Interviewer: The target is bacterial citrate lyase holo-[acyl-carrier protein] synthase, with this sequence: MMFDTGEIQEIEDILIHKEQRANLQSNLLSKYPNSSLMVFTLNIPGPIKNNPMIEQVFRQGQQSIQQMFLKKQVEMTYTKEINLPSGLDWYVIVTEAPLNLKKWLVTLEEQDALGRLFDLDVLFKKGEQITIVSRQALNHGERPCFICGKSAKICARNRTHTVKEMQKKIEQMVAGPLKGALKNA

The starting minibinder is: SLLAKLKEKLKQFDDAENYEQVDLYDFEDDGNFVATVKNKYGKKGKKFTVHIYIDGDEVTLEVEQ

Here is the predicted structure of the unmutated complex.
């Protein structure tokens, strides 16, 4: 099924990927210091971070985000995509205010059929410091766990659900949307 | 670097280079990340489990029992 193929990632691979992401975020905001940076990644538990089915989830997320930008009449000043066994990342620079952008992206996460798998960060430069727009800045609660509905961060920290339980739920969530996406490929 | 911090903290255990991955929990918000590794050899052949928490630039280890 969805997690049966792909390169097995180790914690070192993930940490290297996170470091590369942080460096790219800093470089982009230095080049575009008065813009907002959106970073799109997927919340995929387990050692398989990328394969054809996971990429299809990512492509549907990109399509949803692009249609939202079109509707809001927001131009993407710069885009960059990272596609590695350690993960898929999409970086988008826009001139929209960071708080407004985050509001739209949280709504997308809550309304899209696959939105619970999306991790949509908004960053901007405040003086010399890179700042991440929090859900709390919008009076939104923490991202909910798609198994139990409690805080996803707390569930992960406490290891409340096994990797296999989470992967099984994700497979159930993607069965409808990915079937349609594969037809259009 | 996060990897360098992890390696340094793992050196505090006798068999720092003999860990294997057990689980990756990847519900990241603001760089949060949880993983579990297991020492292959442990003290006198006993294995023990280390939970790794990444919160931004912070690396925290928790040894199970």
């Amino acid at each position: 099924m969805m997690f049966d193929t792909g390169e097995i990632q180790e914690i070192e691979d993930i940490l290297i990927h996170k470091e590369q992401r942080a460096n790219l975020q800093s470089n982009l905001l230095s080049k575009y210091p008065n813009s907002s940076l959106m970073v799109f990644t997927l919340n995929i538990p387990g050692p398989i971070k990328n394969n054809p089915m996971i990429e299809q989830v990512f492509r549907q997320g990109q399509q949803s985000i692009q249609q939202m930008f079109l509707k809001k009449q927001v131009e993407m000043t710069y885009t960059k995509e990272i596609n590695l066994p350690s993960g898929l990342d999409w970086y988008v620079i826009v001139t929209e205010a960071p708080l407004n952008l985050k509001k739209w992206l949280v709504t997308l996460e809550e309304q899209d059929a696959l939105g619970r798998l999306f991790d949509l960060d908004v960053l901007f430069k405040k003086g010399e410091q890179i700042t991440i727009v929090s859900r709390q800045a919008l009076n939104h609660g923490e991202r909910p766990c798609f198994i139990c509905g409690k805080s996803a961060k707390i569930c992960a920290r406490n290891r409340t659900h096994t990797v296999k339980e989470m992967q099984k739920k994700i497979e159930q969530m993607v069965a409808g949307p990915l079937k349609g996406a594969l037809k259009n490929a | 670097s996060l990897l360098a911090k992890l390696k340094e903290k793992l050196k505090q255990f006798d068999d720092a280079e003999n860990y294997e991955q057990v689980d990756l929990y990847d519900f990241e918000d603001d760089g949060n990340f949880v993983a579990t590794v297991k020492n292959k050899y442990g003290k006198k052949g006993k294995k023990f489990t280390v939970h790794i928490y990444i919160d931004g630039d912070e690396v925290t280890l928790e040894v199970e029992q």

Designer: Every structure and binding effect here is computed, not measured.

Interviewer: Will the target be bound less tightly with arginine in place of the binder's Ala35?

Designer: No, more tightly, by prediction, so this becomes the parent sequence, the base for further swaps. Alanine touches only target Ile11, while arginine also reaches target Ile14. Its longer chain may cover enough hydrophobic surface to offset the like charge of target Arg21 nearby.

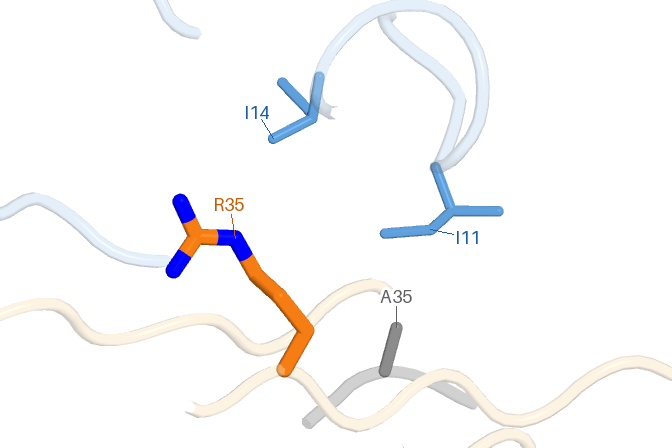
Arginine (orange) in place of binder Ala35 (gray), with target Ile11 and Ile14 (blue). These views use one predicted model apiece and draw its polar contacts as dashes; the text counts only contacts that most of the models share.

Interviewer: Does the binder attach better with isoleucine in place of Leu6, glutamate in place of Asp23 and tyrosine in place of Asp30?

Designer: No, it is predicted to attach far less well. Isoleucine only grazes target Ile11 and Leu15, and glutamate loses a salt bridge to target Arg159. Tyrosine trades a bridge to target Lys102 for contact around target Ala152, and the binder shifts. Any of these could contribute.

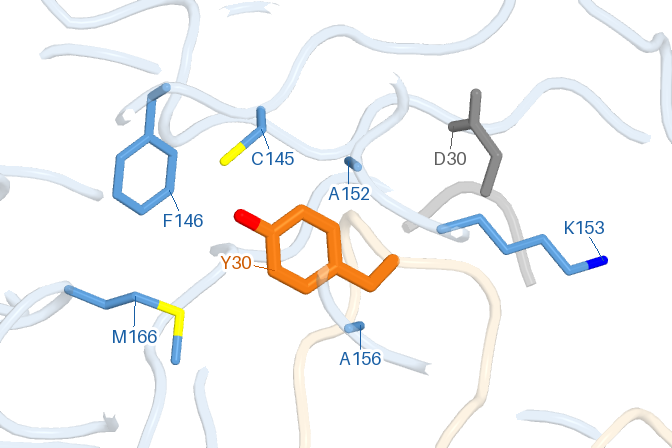
Tyrosine in place of binder Asp30, with target Cys145, Ala152 and Ala156.

Interviewer: I'm tempted to drop the design with tryptophan in place of both Asp29 and Ile54. Would I miss a better binder?

Designer: No, drop it; predicted binding declines. Binder Trp54 touches more of the target's helix, but Trp29 gives up a salt bridge to target Arg143. The extra bulk may not repay that loss.

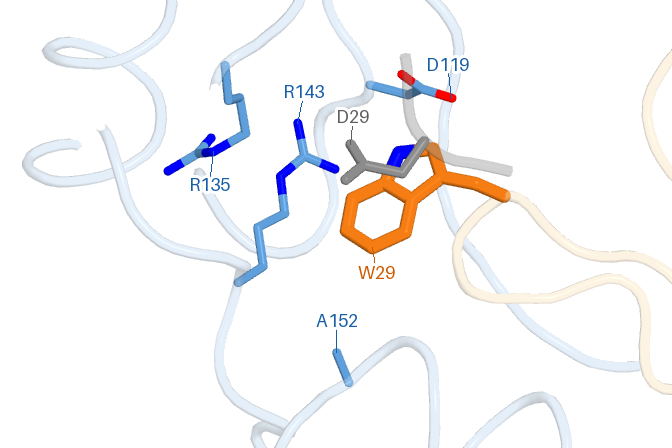
Tryptophan in place of binder Asp29, with target Arg143 and Ala152.

Interviewer: Will the binder hold less tightly with glutamate in place of Gln21 and arginine in place of Asn39?

Designer: No, the prediction is tighter binding, and both swaps enter the parent sequence. Arginine forms a salt bridge to target Glu12, where asparagine had no stable partner. Glutamate hydrogen-bonds to the target backbone at Ile11 instead of Gln9, though it lies near target Glu10 and Glu12. The new bridge plausibly outweighs that repulsion, but this design cannot separate the swaps.

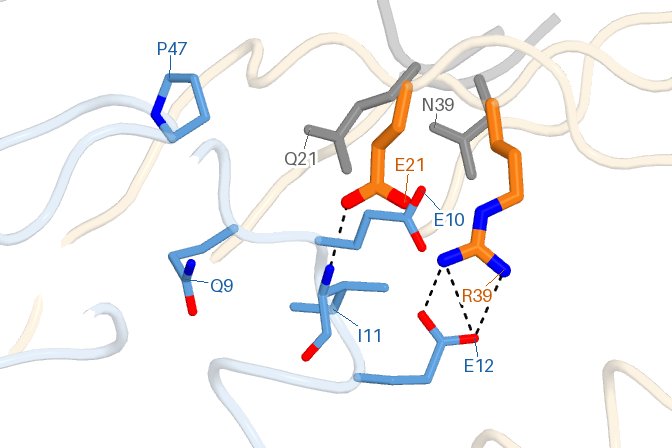
Glutamate and arginine in place of binder Gln21 and Asn39, with target Gln9 through Glu12.

Interviewer: Can you say whether the binder attaches better with glutamate in place of Asp30?

Designer: No, modelled attachment is about as before, so aspartate stays. Both acids pair with target Lys102 and hydrogen-bond to the backbone of target Arg135, suggesting that either length fits.

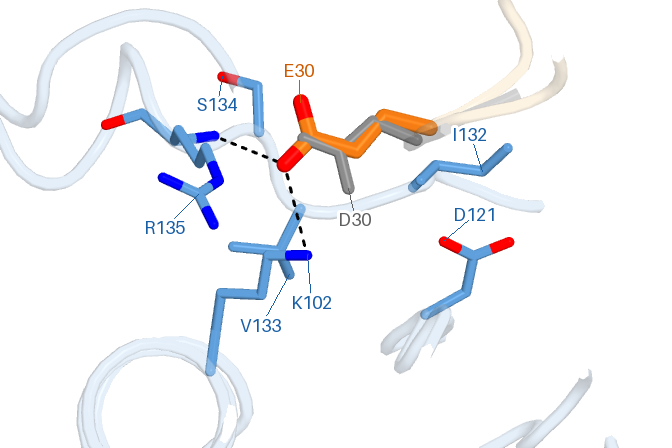
Glutamate in place of binder Asp30, with target Lys102, Ser134 and Arg135.

Interviewer: Would I miss a better binder by skipping serine in place of Asp26 with asparagine in place of Arg39?

Designer: No, skip it; binding is expected to weaken. The salt bridge to target Lys49 becomes a hydrogen bond, the one to target Glu12 disappears, and the binder moves. Losing those charge pairs is the likely cost.

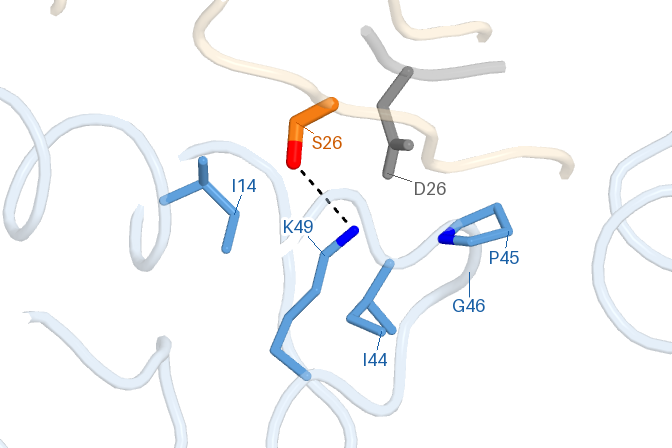
Serine in place of binder Asp26, with target Pro45, Gly46 and Lys49.

Interviewer: Will the binder's grip loosen with aspartate in place of Glu21 and tyrosine in place of Glu28?

Designer: No, it is predicted to be about equally tight, and the parent sequence stays. Aspartate keeps the hydrogen bond to target Ile11. Tyrosine loses bridges to target Lys18 and Arg21, but escapes the like charge of target Asp119 and makes a backbone hydrogen bond to target Asn43. These effects may cancel.

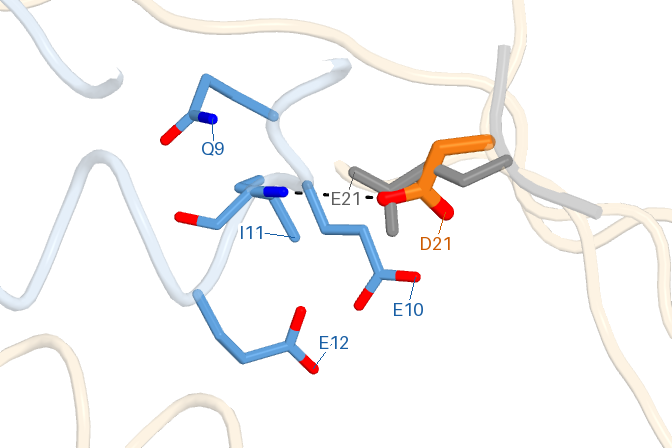
Aspartate in place of binder Glu21, with target Glu10, Ile11 and Glu12.

Interviewer: Does the binder attach better with isoleucine in place of Leu6, leucine in place of Phe27 and lysine in place of Glu28?

Designer: No, far less well in the prediction. Isoleucine loses target Ile11 and Glu12, and leucine loses the ring's contacts with target Lys153 and Ala156. Lysine bridges to target Asp119 and Asp121 instead of Lys18 and Arg21. Thinner packing may be responsible, though the charge reversal could contribute.

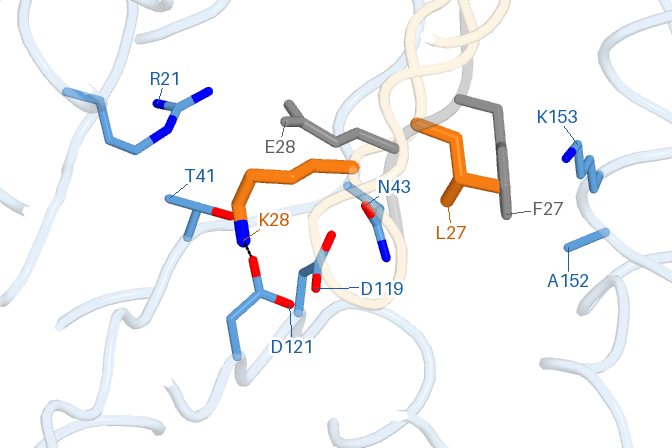
Leucine and lysine in place of binder Phe27 and Glu28, with target Asp119, Asp121 and Ala152.

Interviewer: Suppose I discard tyrosine in place of Asp26 with glutamine in place of Asp30. Do I lose a better binder?

Designer: No, computed binding declines. Tyrosine merely brushes target Lys49, and glutamine keeps the hydrogen bond to target Arg135 but not the bridge to target Lys102. Neutral side chains seem poor substitutes for the acids facing these lysines.

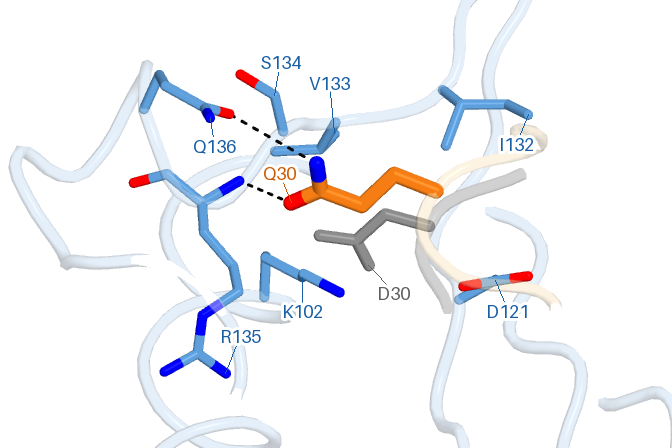
Glutamine in place of binder Asp30, with target Lys102, Ser134 and Arg135.

Interviewer: Will the target be held less tightly with valine in place of the binder's Leu2?

Designer: No, about equally tightly, as modelled, so leucine stays. Valine still touches target Leu15 but falls short of target Lys18, a contact that appears dispensable.

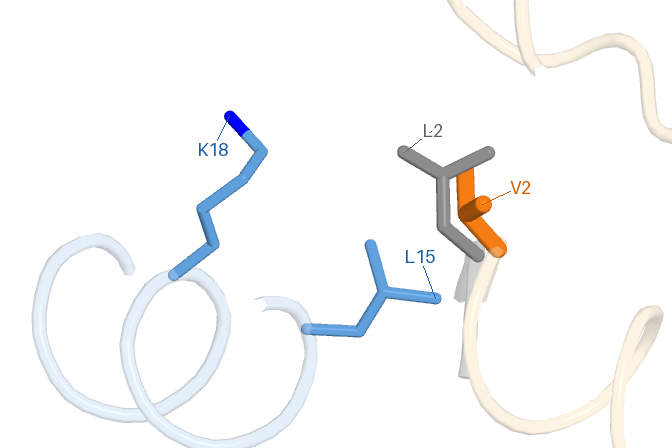
Valine in place of binder Leu2, with target Leu15 and Lys18.

Interviewer: Could you say whether the binder attaches better with tryptophan in place of Arg39?

Designer: No, it is predicted to attach less well. Tryptophan rests against target Ile11 but cannot form the salt bridge to target Glu12, and binder Leu6 loses contacts too. This lone swap suggests that positive charge serves better here than aromatic bulk.

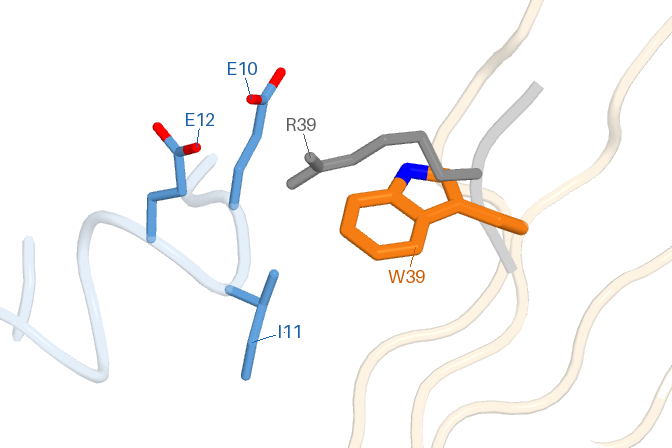
Tryptophan in place of binder Arg39, with target Ile11 and Glu12.

Interviewer: I'm inclined to drop tryptophan in place of Tyr53 with alanine in place of Asp55. Would that cost me a better binder?

Designer: No, drop it; expected binding falls. Tyrosine skims target Arg159, whereas tryptophan lies against target Arg157. Alanine removes the salt bridge to that same Arg157, which the ring probably fails to make up for.

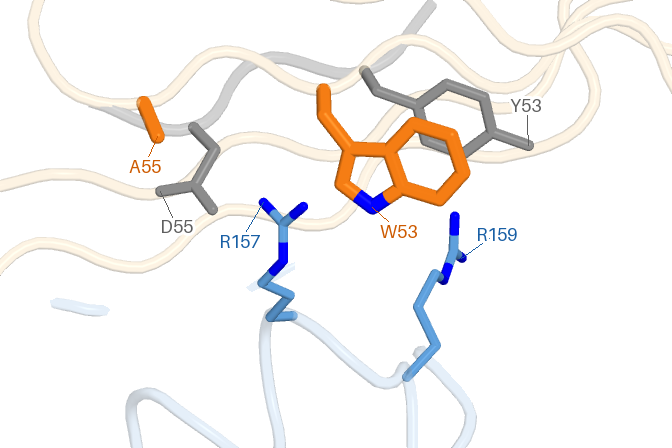
Tryptophan and alanine in place of binder Tyr53 and Asp55, with target Arg157 and Arg159.

Interviewer: Will the binder hold less tightly with phenylalanine in place of Leu10 and tyrosine in place of Phe33?

Designer: Yes, far less tightly, by prediction. Binder position 10 loses only a faint contact with target Glu12, and either ring at 33 meets target Leu15 and Lys18. These contacts don't explain so large a drop.

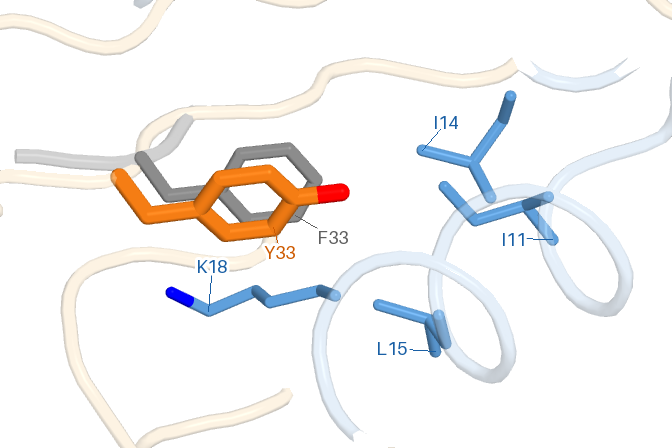
Tyrosine in place of binder Phe33, with target Ile14, Leu15 and Lys18.

Interviewer: Does the binder attach better with phenylalanine in place of Asp26 and lysine in place of Glu28?

Designer: No, modelled attachment is weaker. Phenylalanine touches target Ile14 and Lys49 but forfeits the salt bridge to the latter. Lysine again exchanges bridges to target Lys18 and Arg21 for bridges to target Asp119 and Asp121. The decline fits the other designs lacking binder Asp26, though none isolates it.

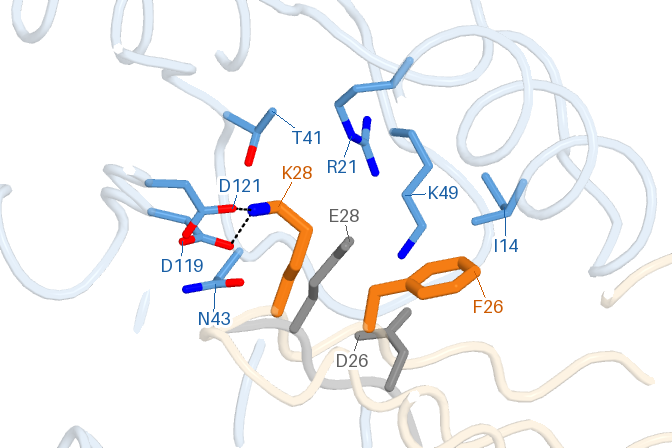
Phenylalanine and lysine in place of binder Asp26 and Glu28, with target Lys49, Asp119 and Asp121.

Interviewer: If I leave out phenylalanine in place of Tyr53, am I missing a better binder?

Designer: No, it is predicted to bind about the same, so tyrosine stays. Phenylalanine sits against target Arg159, which tyrosine only skims. The hydroxyl appears to add little.

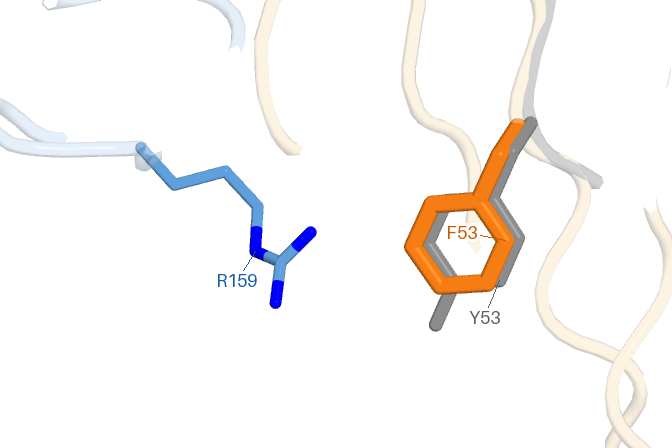
Phenylalanine in place of binder Tyr53, with target Arg159.

Interviewer: Will the target be bound less tightly with glutamine in place of the binder's Lys7?

Designer: No, more tightly in the prediction, and the swap joins the parent sequence. Lysine has no lasting target contact in the parent, whereas glutamine hydrogen-bonds to target Glu12. Binder Leu24 also regains a backbone hydrogen bond with target Gly46, but weaker designs do that too, so the amide's bond seems the likelier cause.

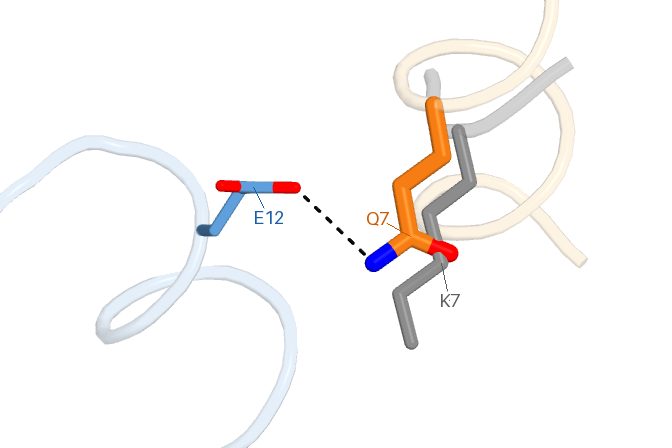
Glutamine in place of binder Lys7, with target Glu12.

Interviewer: Does the binder attach better with isoleucine in place of Glu21 and serine in place of Asp30?

Designer: No, computed attachment is far weaker. Isoleucine's side chain cannot hydrogen-bond to the backbone of target Ile11. Serine loses the bridge to target Lys102 and the contacts with target Ser134 and Arg135. Removing polar anchors at two separate sites may explain the size of the drop.

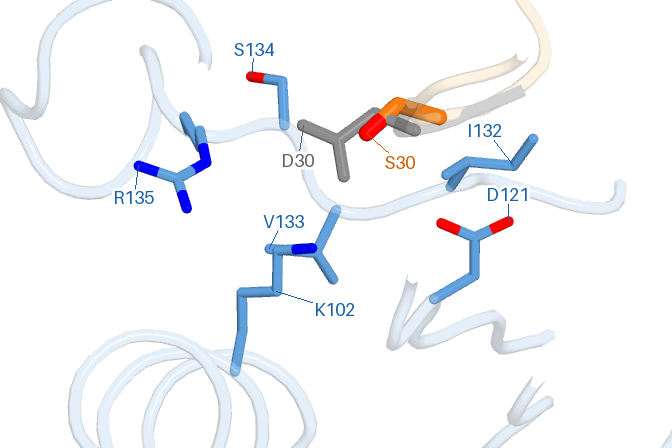
Serine in place of binder Asp30, with target Lys102, Asp121 and Arg135.

Interviewer: I'm tempted to drop the design with phenylalanine in place of Asn18, alanine in place of Arg35 and arginine in place of Gly42. Would I miss a better binder?

Designer: Yes, keep it; it is predicted to bind better and becomes the parent sequence. Phenylalanine lies against target Glu10, where asparagine had no stable contact, and binder position 42 has no steady partner either way. Alanine only grazes target Ile11, but removes the like charge near target Arg21, and binder Phe33 takes over contact with target Ile14. Arginine's earlier benefit may depend on its surroundings, and no single swap can take the credit.

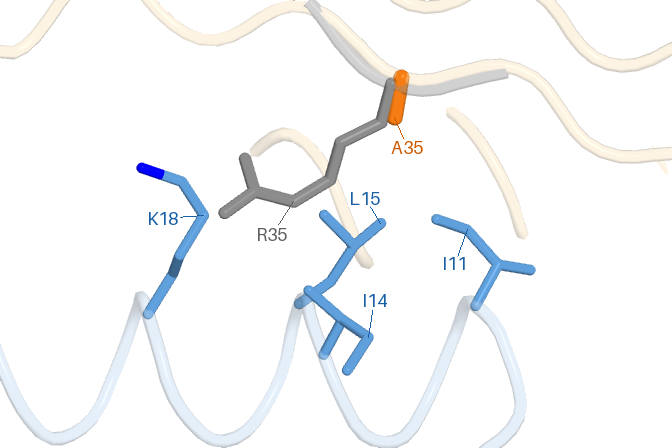
Alanine in place of binder Arg35, with target Ile11, Ile14, Leu15 and Lys18.

Interviewer: Which design is best overall?

Designer: That one, with this sequence: SLLAKLQEKLKQFDDAEFYEEVDLYDFEDDGNFVATVKRKYRKKGKKFTVHIYIDGDEVTLEVEQ

It differs from the start by Gln7, Phe18, Glu21, Arg39 and Arg42. Its predicted binding is far better, and its interface is modelled with confidence.

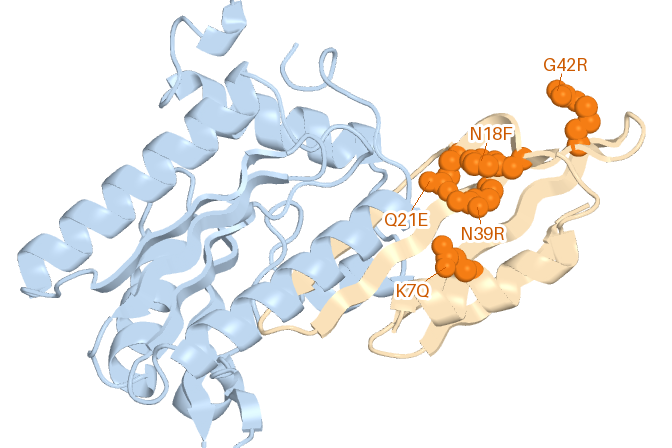
The final complex, with the target pale blue, the binder pale orange and side chains that differ from the start as orange spheres.

Interviewer: What does this target want from a binder?

Designer: The predictions favor hydrophobic cover on two patches. Binder Leu3, Leu6, Phe33 and Ile54 meet the target helix around Ile11 and Leu15, while the rings of binder Tyr25 and Phe27 lie around target Ala156.

They also favor matched charges: binder Asp26 with target Lys49, binder Asp29 with target Arg143, either acid at binder position 30 with target Lys102, and binder Asp55 with target Arg157. Single swaps support binder Gln7 and Arg39 facing target Glu12. Binder position 21 appears to need a hydrogen-bond acceptor for the target backbone, while positions 2, 28 and 53 tolerate some change.

The predictions argue against removing the binder's charges at 26, 29, 30, 39 or 55, even for a large ring. Designs with isoleucine at 6, leucine at 27, or phenylalanine at 10 with tyrosine at 33 also fare poorly. Except at 39, those warnings rest on combined swaps, so each position's share is uncertain.